Q: The target is the 3',5'-cyclic adenosine monophosphate phosphodiesterase CpdA from Cyanobacteriota: MSPSSPLLVAQLSDLHLFSTPEQTLLGLQTMASFAAILDALRQLPQQPDVILLTGDLAQDESSAAYEQIAQRIAPLNIPTYWLPGNHDHSPSMASILNQPPIYLDKAFQMGGWQFLMLDSTVAQQVHGKFSAQHLEQLEQQLQANTNPTLIALHHPPVTIDSAWLDNLGLQNSEAFFAVVERYPHVKLAIFGHIHQQVEQHRRGIAYLSTPSTCVQFAPHQKTFALDETRPGFRLLQLYPDGTFESEVQRVQIDLPQLDVAAQGY

The starting design is a 77-residue minibinder: MSPTRRKYIYKISHAYHVLKALVDVTDVTPEDLREFERLEREYERIFDSDSDDAEELERLLRELRDLNKKIKEEDEQ

A model of the two together, with the target as the first chain:
């Protein structure tokens, strides 16, 4: 094994799958676009060492949608970890997404890195928030393990100059920052929710959003708007010294017609 | 939570918060502001009551979306 070989991480987010594979979200068959993303993973010159699913995996909260995810991920034989988004049903996720190579663990180590998969969801709400107790537990984890750390959550802790999306993000971002930015070994936070590729840096931490595997949202909007940017996913190369590289890949899919008049999803 | 409530409640949450964000950043008419405040009270009542009445939930969702569309169109004028 090369001592300088990075850990290759694939982040897939906002799958919005349905119990019926033919169902569309805003005009796009989300299962078809997910299949295209998985084909792209299979064609990578190097297989990912781990897959992270960062929420909104099912649109309709159905057990069948989660079963479809398991059936399609399992043949890749890549360790896979997940966290919920605002559209997910956590009990169904836990009951179905729990067989190798898919794991329930929300804290794990790989390639010299610590991974923390956080649940930022709030019952019955689209936006996110961390309780004081969750933040205390996060700080205890960061104190106990000083390896280079990747934090994953569904809701954006940073704003992106889109009023409607910023109103639906993490509601107590300053409390979150007050914890994570005190620990120099926290290198990046990755998230979904906003269906866009965004990168921001603050106090030594990279904050990276990943596009959806299905529909994308237009940047810099006062209110809901779709973007015709292609489905995508994020690849991360994590080096043992705590440095990393990141890129987003987009896939070609036949998008017959997006519902550009839609006011929500 | 009932299956009926689950079908609508996240859509309502989304529609309300999208509308609120638009109202906060747009010069809305006094009439539109009054309608938003009425819908905000209905939103709050729905969450407090744990309602699962499909007609009530669907109506609230539709009204939130209709007002958002109206304000968006007026702002573009």
């Amino acid at each position: 094994m090369s001592p300088s070989s990075p850990l290759l991480v694939a982040q897939l987010s906002d799958l919005h799958l349905f119990s019926t594979p033919e169902q569309t979200l805003l005009g796009l068959q989300t299962m078809a676009s997910f299949a295209a993303i998985l084909d792209a993973l299979r064609q990578l010159p190097q297989q990912p060492d781990v897959i992270l699913l960062t929420g909104d995996l099912a649109q309709d909260e159905s057990s069948a949608a989660y079963e479809q995810i398991a059936q399609r991920i399992a043949p890749l034989n890549i360790p896979t970890y997940w966290l919920p988004g605002n559209h997910d049903h956590s009990p169904s996720m836990a009951s179905i997404l729990n067989q190798p190579p898919i794991y329930l663990d929300k804290a794990f180590q790989m390639g010299g890195w610590q991974f923390l998969m956080l649940d930022s969801t709030v019952a019955q709400q689209v936006h996110g928030k961390f309780s004081a107790q969750h933040l205390e537990q996060l700080e205890q984890q960061l104190q106990a393990n000083t390896n280079p750390t990747l934090i994953a959550l569904h809701h954006p802790p940073v704003t992106i100059d889109s009023a409607w999306l910023d109103n639906l993000g993490l509601q107590n971002s300053e409390a979150f920052f007050a914890v994570v930015e005190r620990y120099p070994h926290v290198k990046l936070a990755i998230f979904g929710h906003i269906h866009q590729q965004v990168e921001q840096h603050r106090r030594g931490i990279a904050y990276l959003s990943t596009p959806s595997t299905c529909v994308q949202f237009a940047p810099h909007q006062k209110t809901f708007a779709l973007d015709e940017t292609r489905p995508g996913f994020r690849l991360l190369q994590l080096y043992p010294d705590g440095t990393f590289e990141s890129e987003v890949q987009r896939v070609q899919i036949d998008l017959p017609q997006l519902d550009v008049a839609a006011q929500g999803y | 939570m009932s299956p009926t409530r689950r079908k609508y409640i996240y859509k309502i949450s989304h529609a309300y918060h999208v509308l609120k964000a638009l109202v906060d950043v747009t010069d809305v008419t006094p009439e539109d502001l009054r309608e938003f405040e009425r819908l905000e009270r209905e939103y709050e009542r729905i969450f407090d009551s744990d309602s699962d009445d499909a007609e009530e939930l669907e109506r609230l969702l539709r009204e939130l979306r209709d007002l958002n569309k109206k304000i968006k169109e007026e702002d573009e004028q």

Where do they meet?

A: Mostly on target loops. Binder helix 1 runs from the target's Q124, Q125 and V126 past a helical patch of A163, W164, N167 and L168. Helix 2 also reaches Q124 and Q125, while helix 3 meets K222, T223 and Q263. Every structure and effect here comes from a computed assessment of the interface, not from measurement.

Q: What does the first round, F47Y/R65Y, do?

A: On binder helix 2, F47 rests against target Q124 and Q125; on helix 3, R65 touches Q263 and hydrogen-bonds to it through the binder backbone. Predicted binding is improved, making this the incumbent, the design that further mutations build on. Y65 keeps the same contacts, while Y47 adds a hydrogen bond to Q124's backbone. Its hydroxyl plausibly helps, though either mutation could contribute.

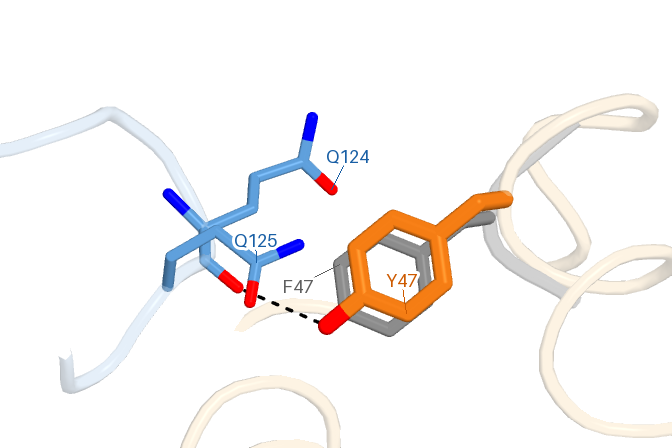
F47Y beside Q124 and Q125, with the old side chain gray, the new one orange and target residues blue. These views use one predicted model apiece and draw its polar contacts as dashes; the discussion ignores those that don't recur across predictions.

Q: What about I9T/Y10S?

A: Both helix 1 residues lean on target Q124, and Y10 also bonds to its backbone and touches Q125. Predicted affinity decreases sharply, so the incumbent stays. The variant cannot be placed reliably; the smaller side chains may leave too much of this loop uncovered.

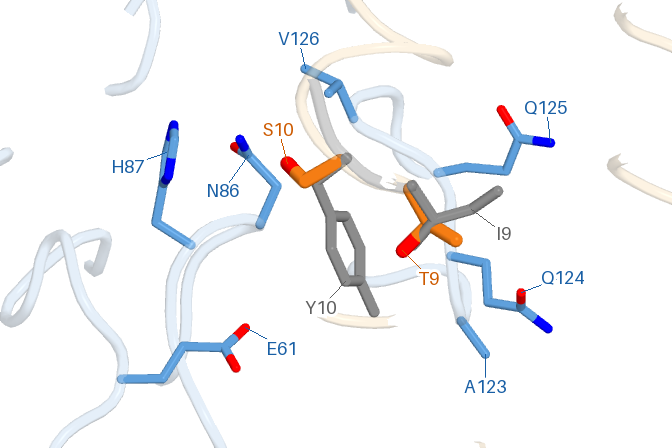
I9T/Y10S laid onto the earlier pose, near target Q124, Q125 and V126.

Q: And Y10M/H14F?

A: Y10 has those same glutamine contacts, and H14, a helical turn along, touches target V126 and Y265. Predicted binding is greatly improved, and both mutations carry forward. M10 gives up the hydrogen bond but contacts N86, Q124, Q125 and V126. F14 nestles among V126, W164, L168, F224, G264 and Y265, a largely hydrophobic pocket that probably suits phenylalanine better than polar histidine.

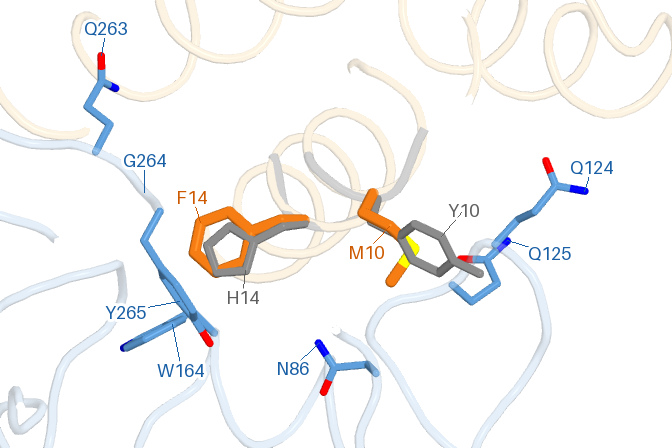
Y10M/H14F with target residues including N86, Q124, W164 and Y265.

Q: How does S13L/Y65I fare?

A: S13, on helix 1, hydrogen-bonds to target Q125 and the backbone of V126, while Y65 holds Q263. The pair greatly reduces predicted binding and is dropped. No dependable pose emerges, but leucine lacks serine's hydroxyl and may crowd the loop.

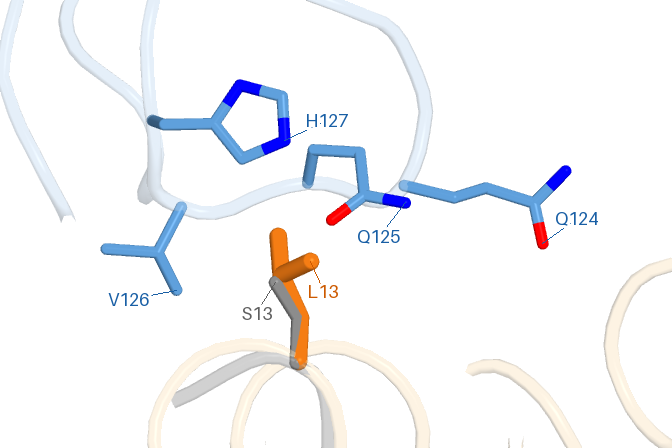
S13L laid onto the earlier pose, beside target Q124 through H127.

Q: What happens with F14Q/K20D?

A: F14 fills the hydrophobic pocket, and K20, also on helix 1, only grazes target N167. There is a large decrease in predicted affinity, and the incumbent stands. D20 hydrogen-bonds to N167 and Q14 to Y265's backbone, but Q14 touches only G264 and Y265. The new bonds probably cannot repay the lost hydrophobic packing.

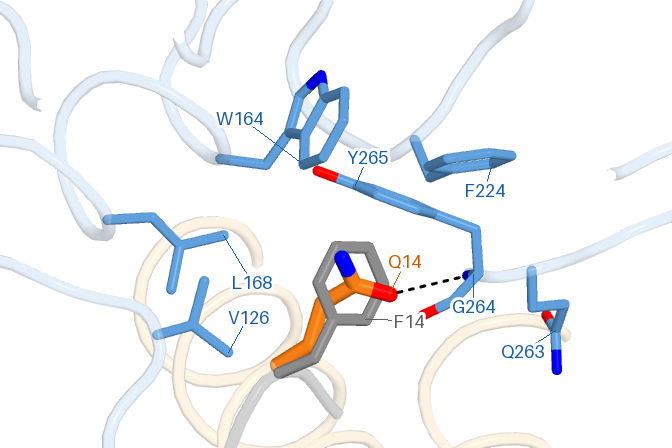
F14Q among target residues including V126, W164, F224 and Y265.

Q: And N68S/D75E, on helix 3?

A: N68 hydrogen-bonds to target T223, and D75 forms a salt bridge with K222. Predicted binding is much reduced, so neither mutation is kept. E75 preserves the bridge, but S68 makes no lasting contact, and binder L22 loses K222 and T223. Serine may be too short to secure this edge.

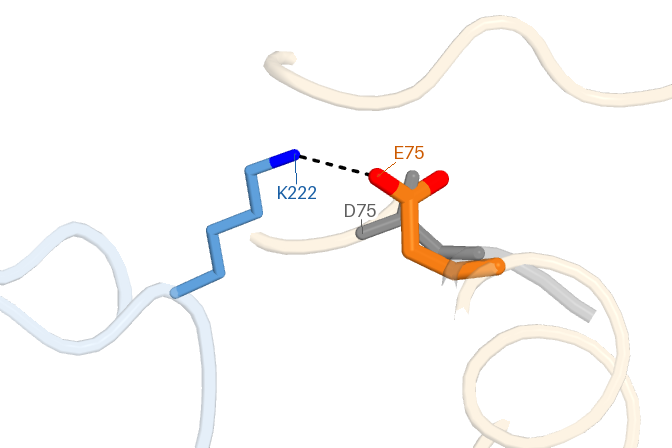
D75E beside target K222.

Q: What does H17Y/K72Y do?

A: H17, on helix 1, lies against target H127 and L168, with its backbone bonded to N167. K72, on helix 3, touches T223. Predicted affinity decreases steeply, leaving the incumbent in place. The binder's position becomes uncertain, so crowding by either tyrosine is only a guess.

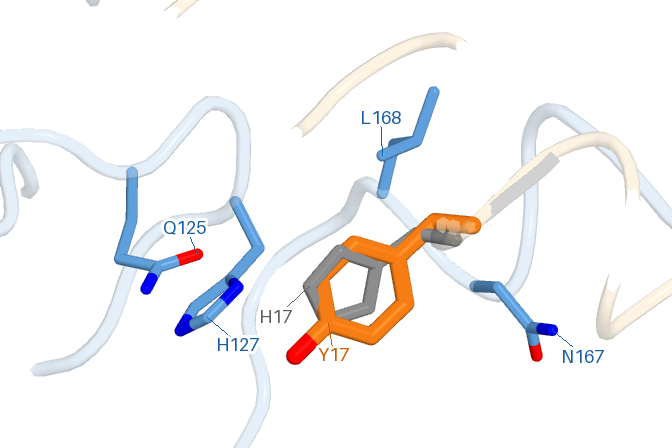
H17Y with target Q125, H127, N167 and L168.

Q: How about Y47F/N68H?

A: Y47 hydrogen-bonds to the backbone of target Q124, and N68 to T223. This round greatly reduces predicted binding and is set aside. There is no trustworthy pose to inspect, though phenylalanine cannot make the hydroxyl's bond, and histidine may fit poorly where asparagine sits.

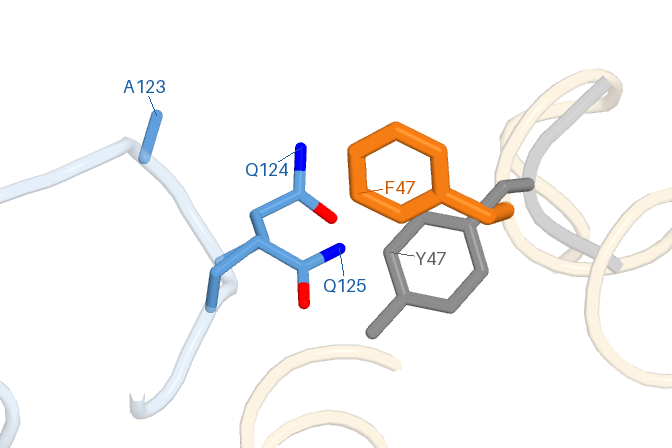
Y47F with target A123, Q124 and Q125.

Q: And F14H/Y47F?

A: This restores two starting residues, replacing F14 in the pocket and Y47 at target Q124 and Q125. Predicted affinity decreases markedly, and the incumbent remains. H14 touches V126, W164 and Y265 but misses L168, F224 and G264, while F47 keeps its packing without the hydrogen bond. Both losses plausibly matter.

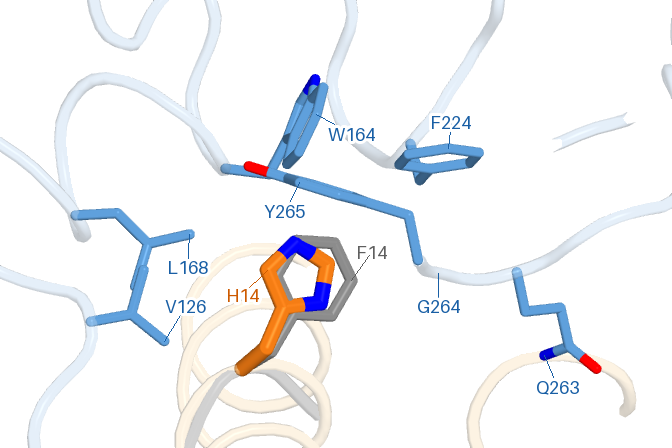
F14H among target residues including W164, L168, F224 and Y265.

Q: What comes of R6N/A21N?

A: Toward opposite ends of helix 1, R6 forms a salt bridge with target E61, and A21 sits against A163 and N167. Predicted binding is strongly reduced, and the pair is discarded. The binder finds no convincing placement. Asparagine removes the charge at position 6 and may be too bulky at 21.

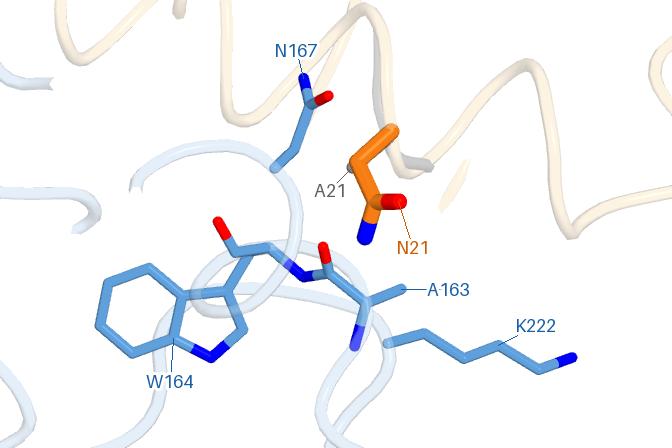
A21N laid onto the earlier pose, near target A163, W164, N167 and K222.

Q: What about M10Y/K72E?

A: M10 contacts target N86 and Q124 through V126, and K72 touches T223. Predicted affinity increases, and this becomes the incumbent. Y10 gives up N86 and V126 but regains the bond to Q124's backbone, while E72 still touches T223. That bond may help, as may a negative charge near target K222, although E72 shows no salt bridge. Methionine thus looks dispensable to the earlier Y10M/H14F gain.

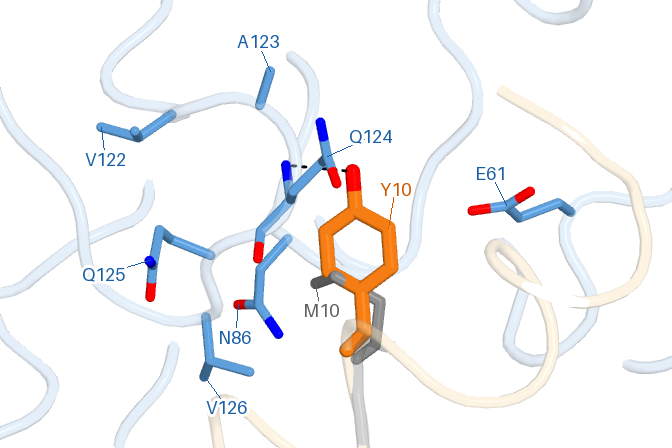
M10Y with target residues including N86, Q124, Q125 and V126.

Q: How does V25M/Y65W fare?

A: V25, on helix 1, touches target A163 and K222, while Y65 has its packing and backbone bond with Q263. Predicted binding is greatly reduced, so the incumbent holds. M25 keeps the same partners; W65 touches A262 and Q263 but loses the bond. Binder F14 also loses G264, and A21 loses N167, suggesting that the added bulk nudges helix 1.

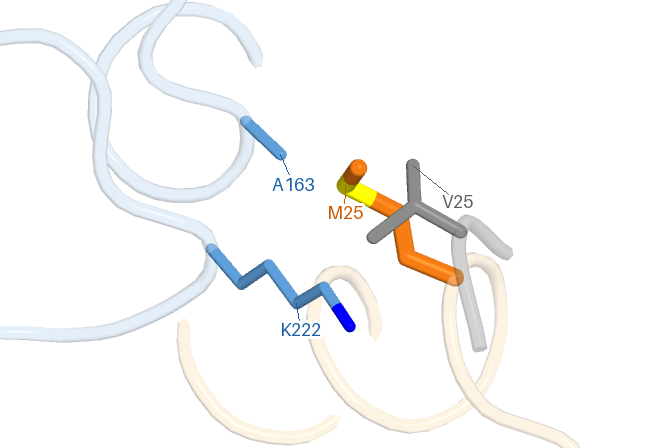
V25M beside target A163 and K222.

Q: And R6Y/E72N?

A: R6 pairs with target E61, and E72 rests on T223. A large decrease in predicted affinity rules this variant out. Neither new residue keeps a stable target contact, and the binder shifts, with F14 losing V126 and H17 losing H127. The original outlying contacts may help keep the center aligned.

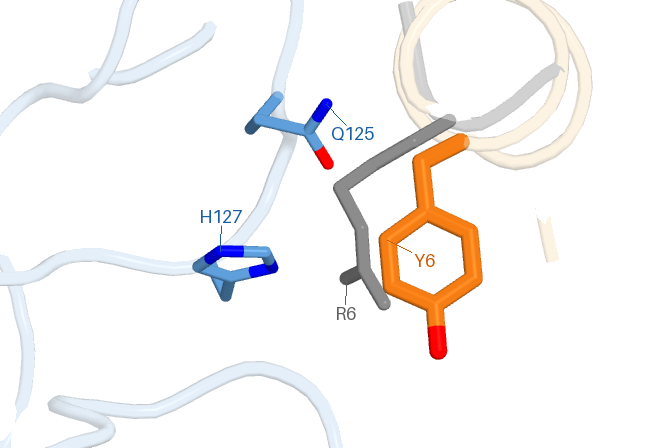
R6Y with the old binder laid onto the new pose, showing target Q125 and H127.

Q: What does S13A/Y43Q do?

A: S13 and helix 2's Y43 both hydrogen-bond to target Q125, and S13 also bonds to V126's backbone. Predicted binding is much reduced, and neither mutation carries forward. No reliable pose results. Removing both hydroxyls probably dismantles the bonding around Q125, though their separate shares are unknown.

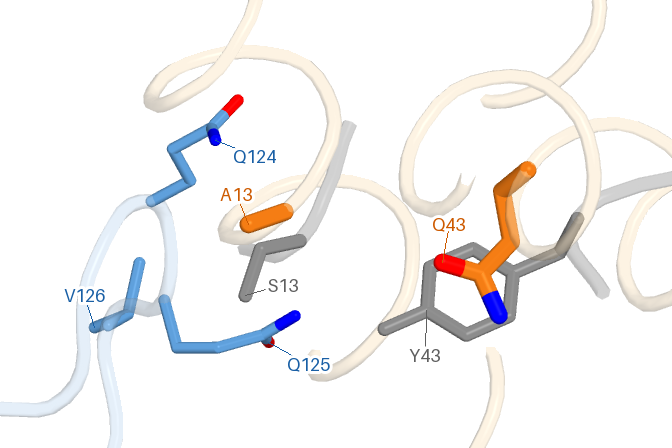
S13A/Y43Q with target Q124, Q125 and V126.

Q: Which design is best overall?

A: The incumbent from the M10Y/K72E round, which differs from the start by H14F/F47Y/R65Y/K72E. Its predicted binding is greatly improved over the start, and its interface is modelled with confidence.

Its sequence is: MSPTRRKYIYKISFAYHVLKALVDVTDVTPEDLREFERLEREYERIYDSDSDDAEELERLLRELYDLNKKIEEEDEQ

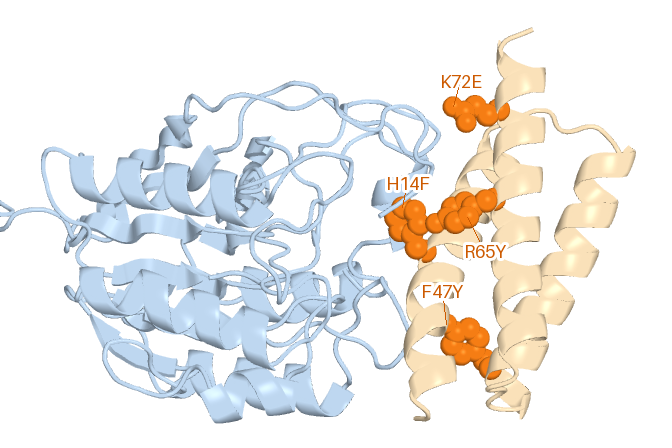
The final complex, with the target pale blue, the binder pale orange and the H14F/F47Y/R65Y/K72E side chains as orange spheres.

Q: What does this target want from a binder?

A: The mutations come in pairs, so each position's preference is an inference. The predictions favor a hydrophobic ring, phenylalanine, at binder position 14, in the pocket lined by target V126, W164, L168, F224 and Y265. Beside it, they favor hydroxyls that bond to the target loop from Q124 to V126: tyrosines at binder positions 10, 43 and 47, and a small serine at 13.

Around that center, they favor binder R6 and D75 pairing with target E61 and K222, binder N68 and E72 meeting target T223, and binder Y65 against target Q263. They disfavor polar replacements at 14, removing the loop-facing hydroxyls, and losing the charge at 6. Extra bulk at 13, 17, 21 or 25, or tryptophan at 65, also appears only in variants whose predicted binding is much reduced.